Substitutions in a minibinder against a Shouchella Panacea domain protein

The target was a Panacea domain-containing protein from Shouchella, possibly a single domain of the full protein.

Target sequence: MQRLAEHVIAVANNNQQDVTNLQLQKAMFITLGLHLREQNGIDDLARQLDSEASFARWKYGPVVESEYYKYNRFGSRPIENPFASQVTELDYLNNNIIRLLEMDPFALVQFTHELRSWEKYEREILEGGYVPHYTLEEIFEDFRNER

Its site was largely helical, with hydrophobic residues such as L100, M103, F106 and F111 lying among charged ones such as R37, R99, E102 and E114. The starting binder, 94 residues long, met it mainly through helices 1, 3 and 4.

Starting binder: GMSDRQMFGRLAKPAAESAEELVRLLAANVRTGRERRQVRELRRILRDLRAALRRADADPDSDDHEEEVRRAARAFRNFLGRNLDVYDAFLASL

Backbone model:
């Protein structure tokens, strides 16, 4: 997911928009879900992104842990990464990303909590039990058949 | 599948719920003039967001009402960005 994180940051930079770490994690997840919906399945790009790092299930929704810790030095302040680059295959979602980053991070978190893939592990997440990472199939099912 | 309008409509209701909870937390603990101004501003943002959501719900195909909701949600996001103490307090309360 590292290239997806850079894509979101690059789109924000090019639109003179702030992005915070919690917004980044949720915008990445929702962007991936929208991509899988538009592809009507799991494509090679999605497999490559997931092989870089996959989403974990946190109390605050889906997080790519390596990317979260990479930007943790900013705390709640806007991320600064002027070298972030776009993924050309995701450019058709740039307007969706811009709109996601206009939302407060708590609305984004709550949206992900209402998805079946997070909701089915809610007890284990909140109680500190074992929780597997998201699969691309689970994310695809969330956005294909969203409640 | 779900349209972009439907997806962003689902995001805006949680924004109003979060703003409402945050008003309650801040109002219960007001000690300073600055904190009173924060509560007043947040109440205004919540009022505008609720009103925009009601108009959009009554006329779901209106681009003007969709833009009103987007503007009000952005105002709440921007309030948090200008008030990181409020943002951090809310995050800790979850």
């Amino acid at each position: 997911m590292q290239r997806l994180a850079e894509h979101v940051i690059a789109v924000a930079n090019n639109n003179q928009q702030d992005v915070t770490n919690l917004q980044l994690q949720k915008a990445m997840f929702i962007t991936l879900g929208l991509h899988l919906r538009e592809q009507n399945g799991i494509d090679d790009l999605a497999r490559q992104l997931d092989s870089e790092a996959s989403f974990a299930r946190w109390k605050y929704g889906p997080v790519v842990e390596s990317e979260y810790y990479k930007y943790n030095r900013f705390g709640s302040r806007p991320i600064e990464n002027p070298f972030a680059s776009q993924v050309t295959e995701l450019d058709y979602l740039n307007n969706n990303i811009i709109r996601l980053l206009e939302m407060d991070p708590f609305a984004l978190v709550q949206f992900t909590h209402e998805l079946r893939s997070w909701e089915k592990y809610e007890r284990e997440i909140l109680e500190g039990g074992y929780v597997p990472h998201y699969t691309l199939e689970e994310i695809f099912e969330d956005f294909r058949n969203e409640r | 599948g779900m349209s972009d309008r439907q997806m962003f409509g689902r995001l805006a209701k949680p924004a109003a719920e979060s703003a409402e909870e945050l008003v309650r937390l801040l109002a219960a603990n007001v000690r300073t003039g600055r904190e009173r101004r924060q509560v007043r501003e947040l109440r205004r943002i919540l009022r505008d967001l609720r009103a925009a959501l009601r108009r959009a719900d009554a006329d779901p195909d209106s681009d003007d009402h969709e833009e009103e909701v987007r503007r009000a949600a952005r105002a709440f996001r921007n309030f948090l960005g200008r008030n990181l103490d409020v943002y951090d307090a809310f995050l800790a309360s979850l």

All structures and changes in binding described here were computed, not measured. Each variant was made from, and compared with, the best design so far, called the incumbent.

The first variant changed D to M at position 4, and predicted binding fell sharply. In helix 1, the binder's D4 had formed a salt bridge with the target's R37 and a hydrogen bond to its N96. The variant could not be placed reliably on the target. Methionine probably suited these polar neighbours poorly.

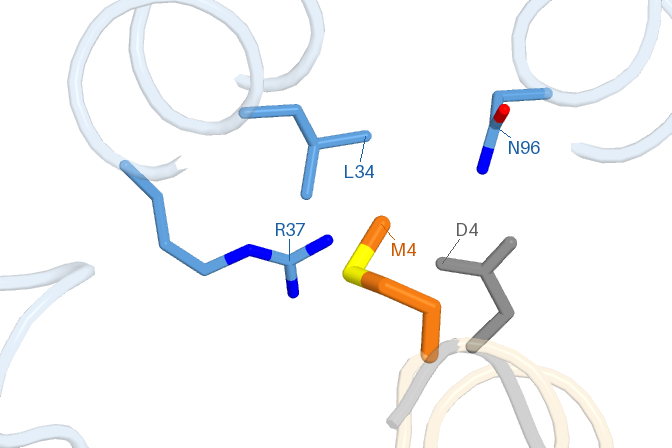
D to M at position 4, overlaid on the earlier pose near L34, R37 and N96, with the old side chain gray, the new one orange and target residues blue. The close-ups each come from a single predicted structure, whose polar contacts are dashed; some don't hold up in repeat predictions, and the text doesn't count them.

Here L to M at position 11, with A to V at position 12, greatly lowered predicted binding. L11 had nestled against the target's M103, L108 and F111, while A12 only grazed M103. No dependable complex emerged. A more flexible side chain at 11 or a bulkier one at 12 may have disturbed helix 1's fit.

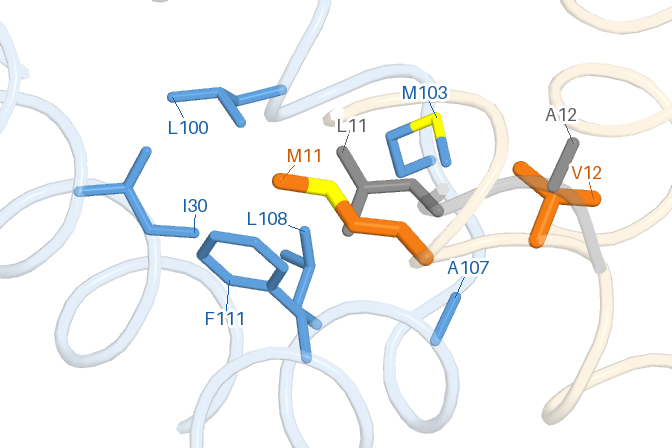
L to M at position 11 and A to V at position 12, with target residues including M103, L108 and F111.

With F to L at both positions 76 and 90, the variant was predicted to bind less strongly than the incumbent. The leucines kept the old partners, the target's D104 for position 76 in helix 3 and F106 for position 90 in helix 4. The binder's S18 gained contacts with both, while its E17 came near the like-charged target E114. That repulsion or the loss of either ring could have been responsible.

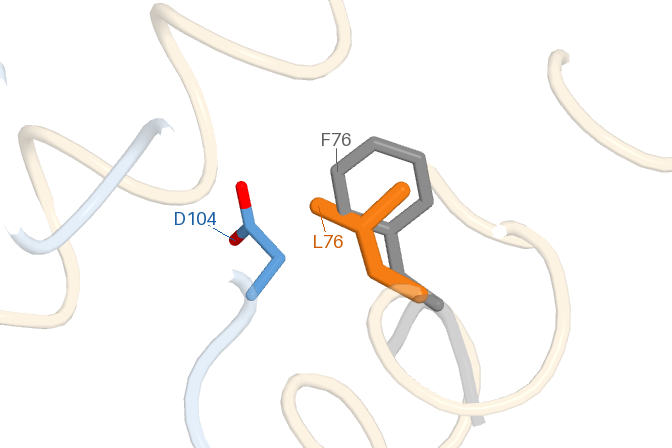
F to L at position 76, with the target's D104.

For F to E at position 8, the direction of predicted binding was steeply downward. F8 in helix 1 had rested on the target's R99 and L100, and the variant had no trustworthy placement. Although glutamate can pair with arginine, this spot seemed to need a broad nonpolar surface.

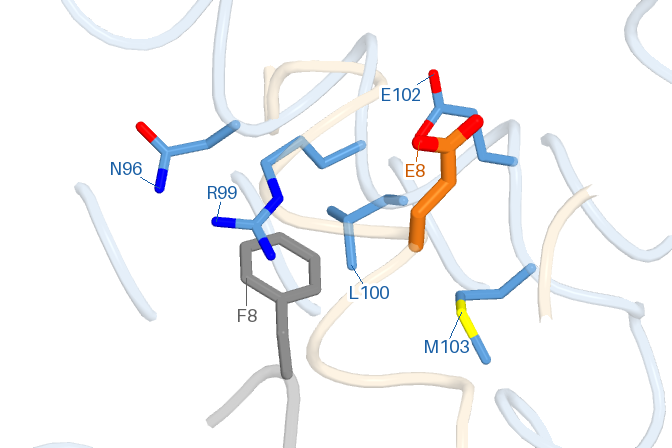
F to E at position 8, overlaid on the earlier pose near the target's R99, L100 and M103.

Changing F to I at position 90 lowered predicted binding. Isoleucine still touched the target's F106, but the binder's R10 lost contact with F111 and its L91 stopped resting against Y60. With this substitution isolated, the result suggested that an aromatic ring served better beside F106 than a smaller, branched side chain.

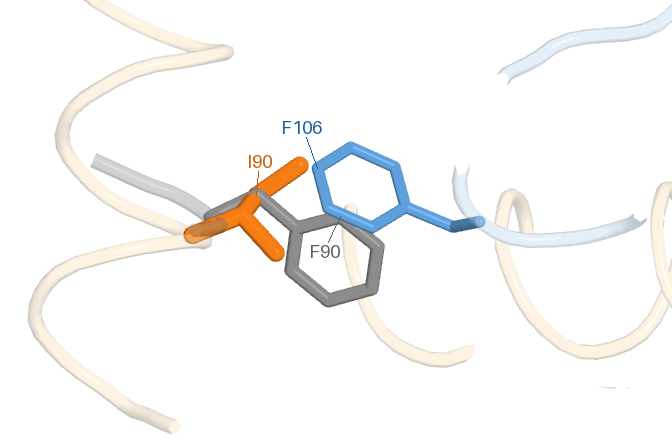
F to I at position 90, with the target's F106.

The variant with L to F at position 91 was predicted to bind more strongly than the incumbent. Leucine, in helix 4, had lain against the target's Y60 and F106. Phenylalanine kept both and reached L22 as well, although the backbone hydrogen bond to Y60 disappeared, as did the binder's L94 contact with Y60. The larger ring probably filled this hydrophobic corner more completely. F91 was carried forward.

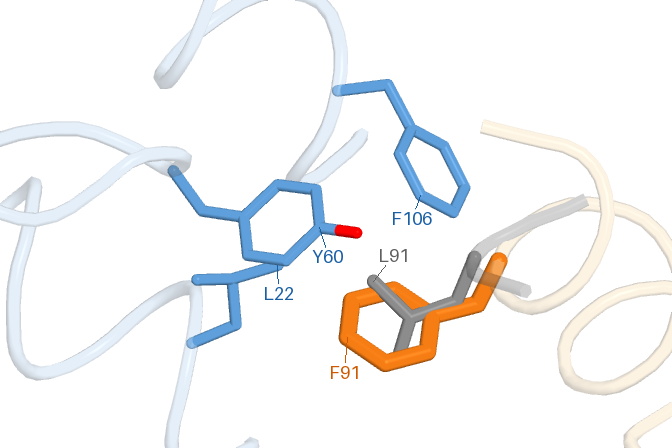
L to F at position 91, with the target's L22, Y60 and F106.

For F to V at position 8 together with F to I at position 91, modelled binding went far down. The binder gave up one ring against the target's R99 and L100 and another against L22, Y60 and F106, and its position became uncertain. The smaller side chains may have left gaps, though their separate costs were unknown.

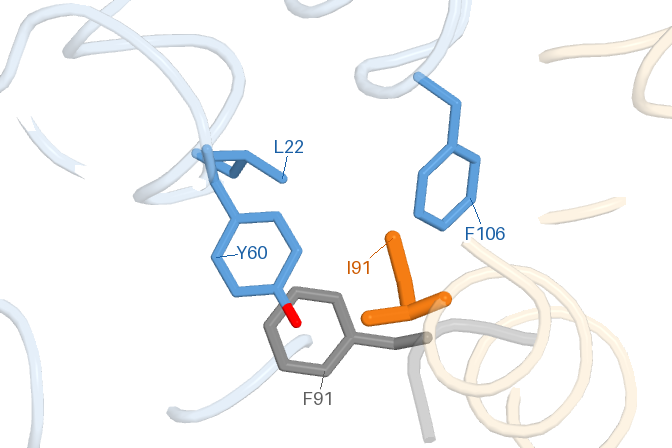
F to I at position 91, overlaid on the earlier pose near the target's L22, Y60 and F106.

Here R to E at position 74 cut predicted binding severely. R74 in helix 3 had lain along the target's E102 and formed a salt bridge with it. No reliable complex was obtained for the variant, plausibly because reversing the charge turned attraction into repulsion.

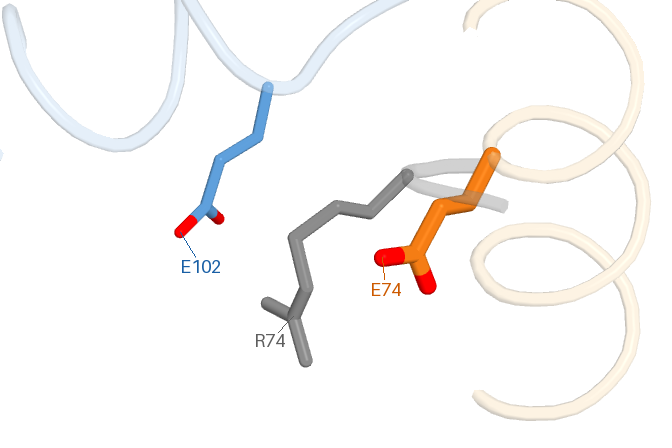
R to E at position 74, with the target's E102.

A variant combining M to Y at position 7 and L to Q at position 84 was expected to bind far less strongly than the incumbent. M7 had fitted among the target's I30, L34 and F111, and L84 in helix 4 had leaned on the target's S76 and R77. The new arrangement could not be established. A rigid tyrosine may have crowded the first spot, or a polar glutamine may have suited the second poorly.

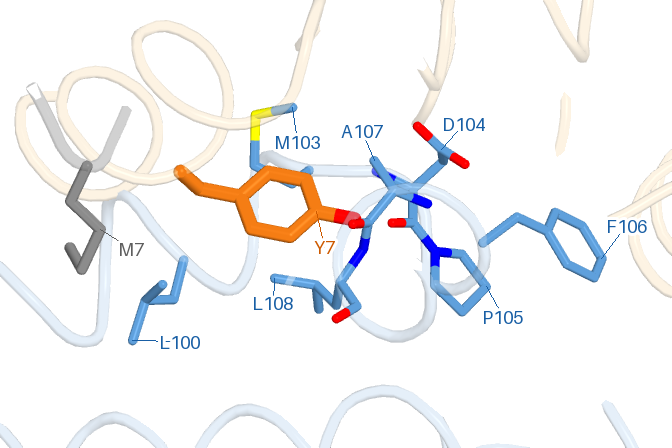
M to Y at position 7, overlaid on the earlier pose near the target's L100, M103 and L108.

For R to K at position 74, predicted binding moved upward. Lysine kept both the close contact and the salt bridge with the target's E102. Alongside the glutamate result, this pointed to a need for positive charge, but the contacts did not explain lysine's advantage over arginine. K74 joined F91 in the incumbent.

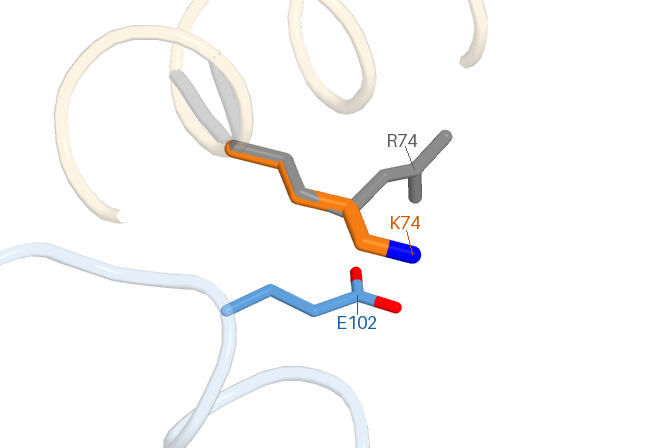
R to K at position 74, with the target's E102.

Changing R to T at position 70 and F to M at position 90 greatly reduced predicted binding. R70 in helix 3 had formed a salt bridge with the target's E102 and lain against R99, despite their like charges. The short threonine hardly reached E102, while M90 still met F106. The lost salt bridge and the lost ring were both plausible causes.

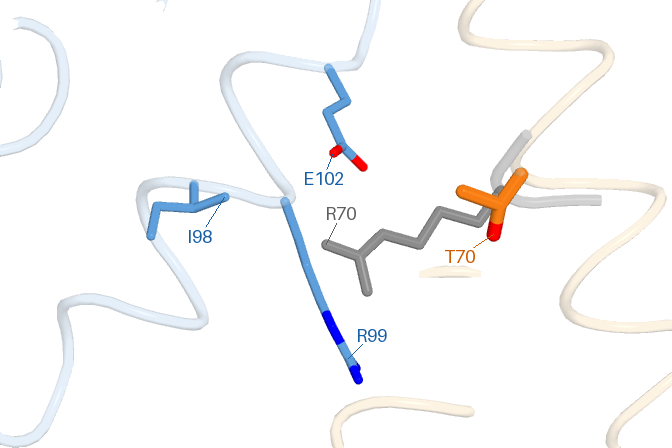
R to T at position 70, with the target's I98, R99 and E102.

With P to L at position 14 and L to Q at position 94, the variant was predicted to bind more strongly than the incumbent. P14 had touched the target's A107 and Q110, and leucine extended this to F111 and E114. At the binder's C-terminus, Q94 stayed against F106 and made a backbone hydrogen bond to the target's K59. The binder's G1 also gained a backbone hydrogen bond with R144. Leucine may have covered more surface and steadied helix 1, but neither substitution was tested alone. Both were carried forward.

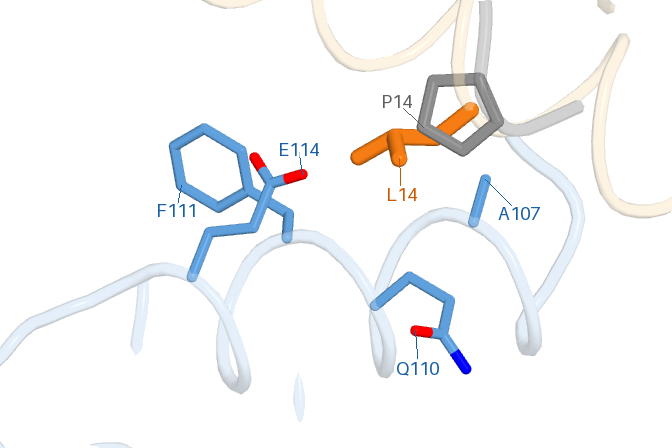
P to L at position 14, with the target's A107, Q110, F111 and E114.

For E to L at position 66, predicted binding showed essentially no movement. E66 in helix 3 had formed a salt bridge with the target's R99, whereas leucine made no lasting contact. That bridge apparently contributed little. The incumbent kept E66.

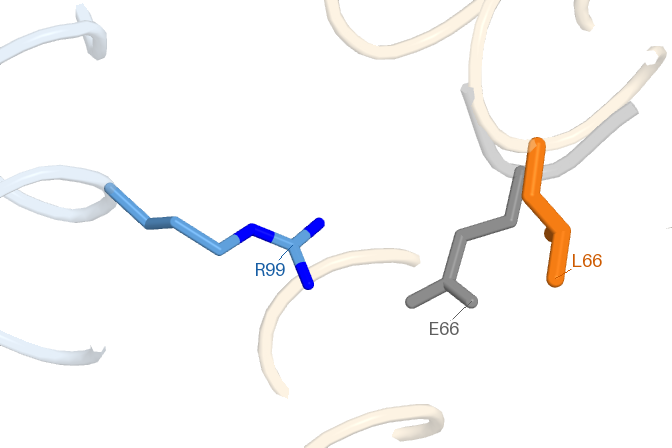
E to L at position 66, with the target's R99.

Here R to K at position 10, with S to V at position 18, kept predicted binding about steady. K10 preserved arginine's contact with the target's F111 and its salt bridge with E114. V18 settled against F106, which serine had only brushed. Elsewhere, the binder gained contacts with N96 and Y60, while its M2 lost F111 and its L14 lost E114. These shifts may have cancelled out, and neither substitution was kept.

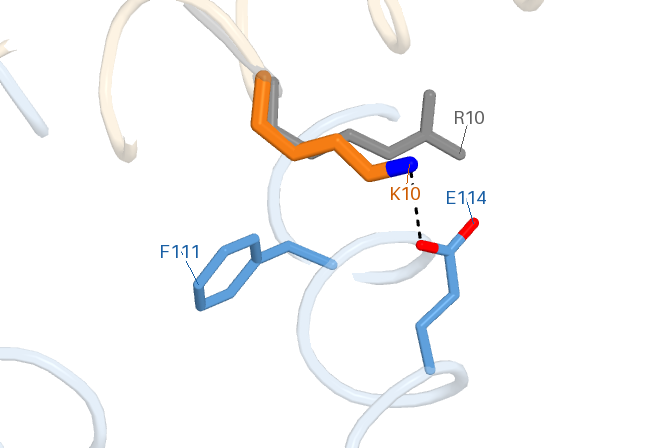
R to K at position 10, with the target's F111 and E114.

The variant with M to A at position 2 and D to E at position 4 was expected to bind about as strongly as the incumbent. A2 lost methionine's contact with the target's F111 and its backbone hydrogen bond to R37, and G1 let go of R144. E4 kept the hydrogen bond to N96 but not the salt bridge with R37, which instead bonded to the binder's S3. Set beside the methionine result at position 4, this suggested that a polar partner for N96 mattered more than that particular bridge. The incumbent was unchanged.

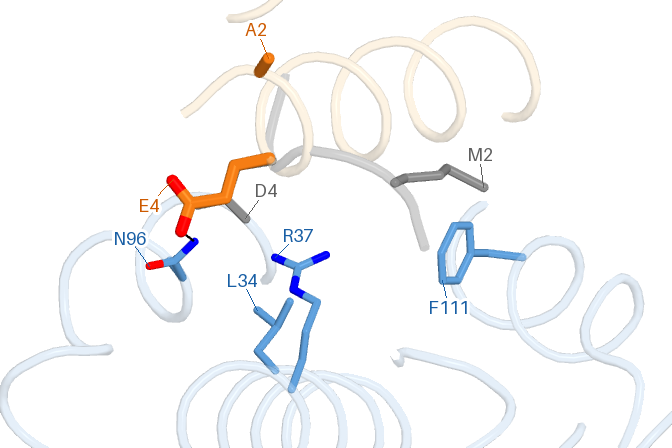
D to E at position 4 and M to A at position 2, with the target's L34, R37, N96 and F111.

For F to L at position 8 with L to Y at position 80, predicted binding went down. L8 retained the target's R99 but lost L100. In helix 3, Y80 exchanged leucine's contact with F106 for contacts with T20, Q23 and P105, including a hydrogen bond to T20. The binder's S18 and Q94 gained contacts, but L84 and Y87 left the target's S76, and E66 lost its salt bridge. The new contacts apparently did not repay the lost hydrophobic ones, though either substitution could have been the cause.

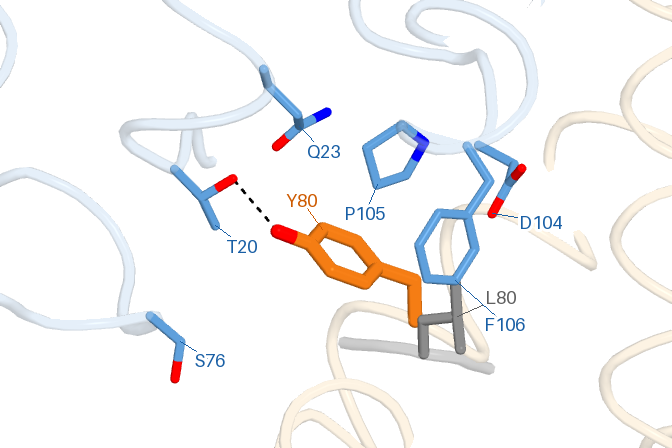
L to Y at position 80, with target residues including T20, Q23, P105 and F106.

The best design overall carried four substitutions: P to L at position 14, R to K at 74, L to F at 91 and L to Q at 94. It was predicted to bind far better than the starting binder, and its modelled interface was confident.

Final binder: GMSDRQMFGRLAKLAAESAEELVRLLAANVRTGRERRQVRELRRILRDLRAALRRADADPDSDDHEEEVRRAAKAFRNFLGRNLDVYDAFFASQ

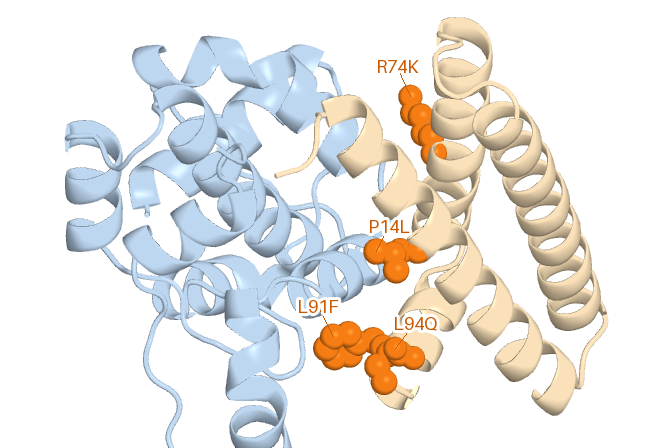
The final complex, with the target pale blue, the binder pale orange and side chains that differ from the start as orange spheres.

The predictions favored a binder that covered two hydrophobic regions of this target. In helix 1, M7, F8 and L11 covered the surface formed by the target's I30, L34, L100, M103, L108 and F111, with L14 extending the coverage, although its benefit was seen only together with Q94. Around the target's F106, the predictions favored aromatic rings at binder positions 90 and 91, the latter also reaching L22 and Y60, with L80 close by.

Among polar contacts, they favored a positive side chain facing the target's E102 from position 74, preferably lysine, and an acidic one at position 4 able to hydrogen-bond to N96. R70 was probably worth keeping as well. Positions 2, 10, 18 and 66 tolerated the substitutions tried. The predictions argued against a negative charge at 8 or 74, a nonpolar residue at 4, and replacing the rings at 8, 90 or 91 with aliphatic side chains.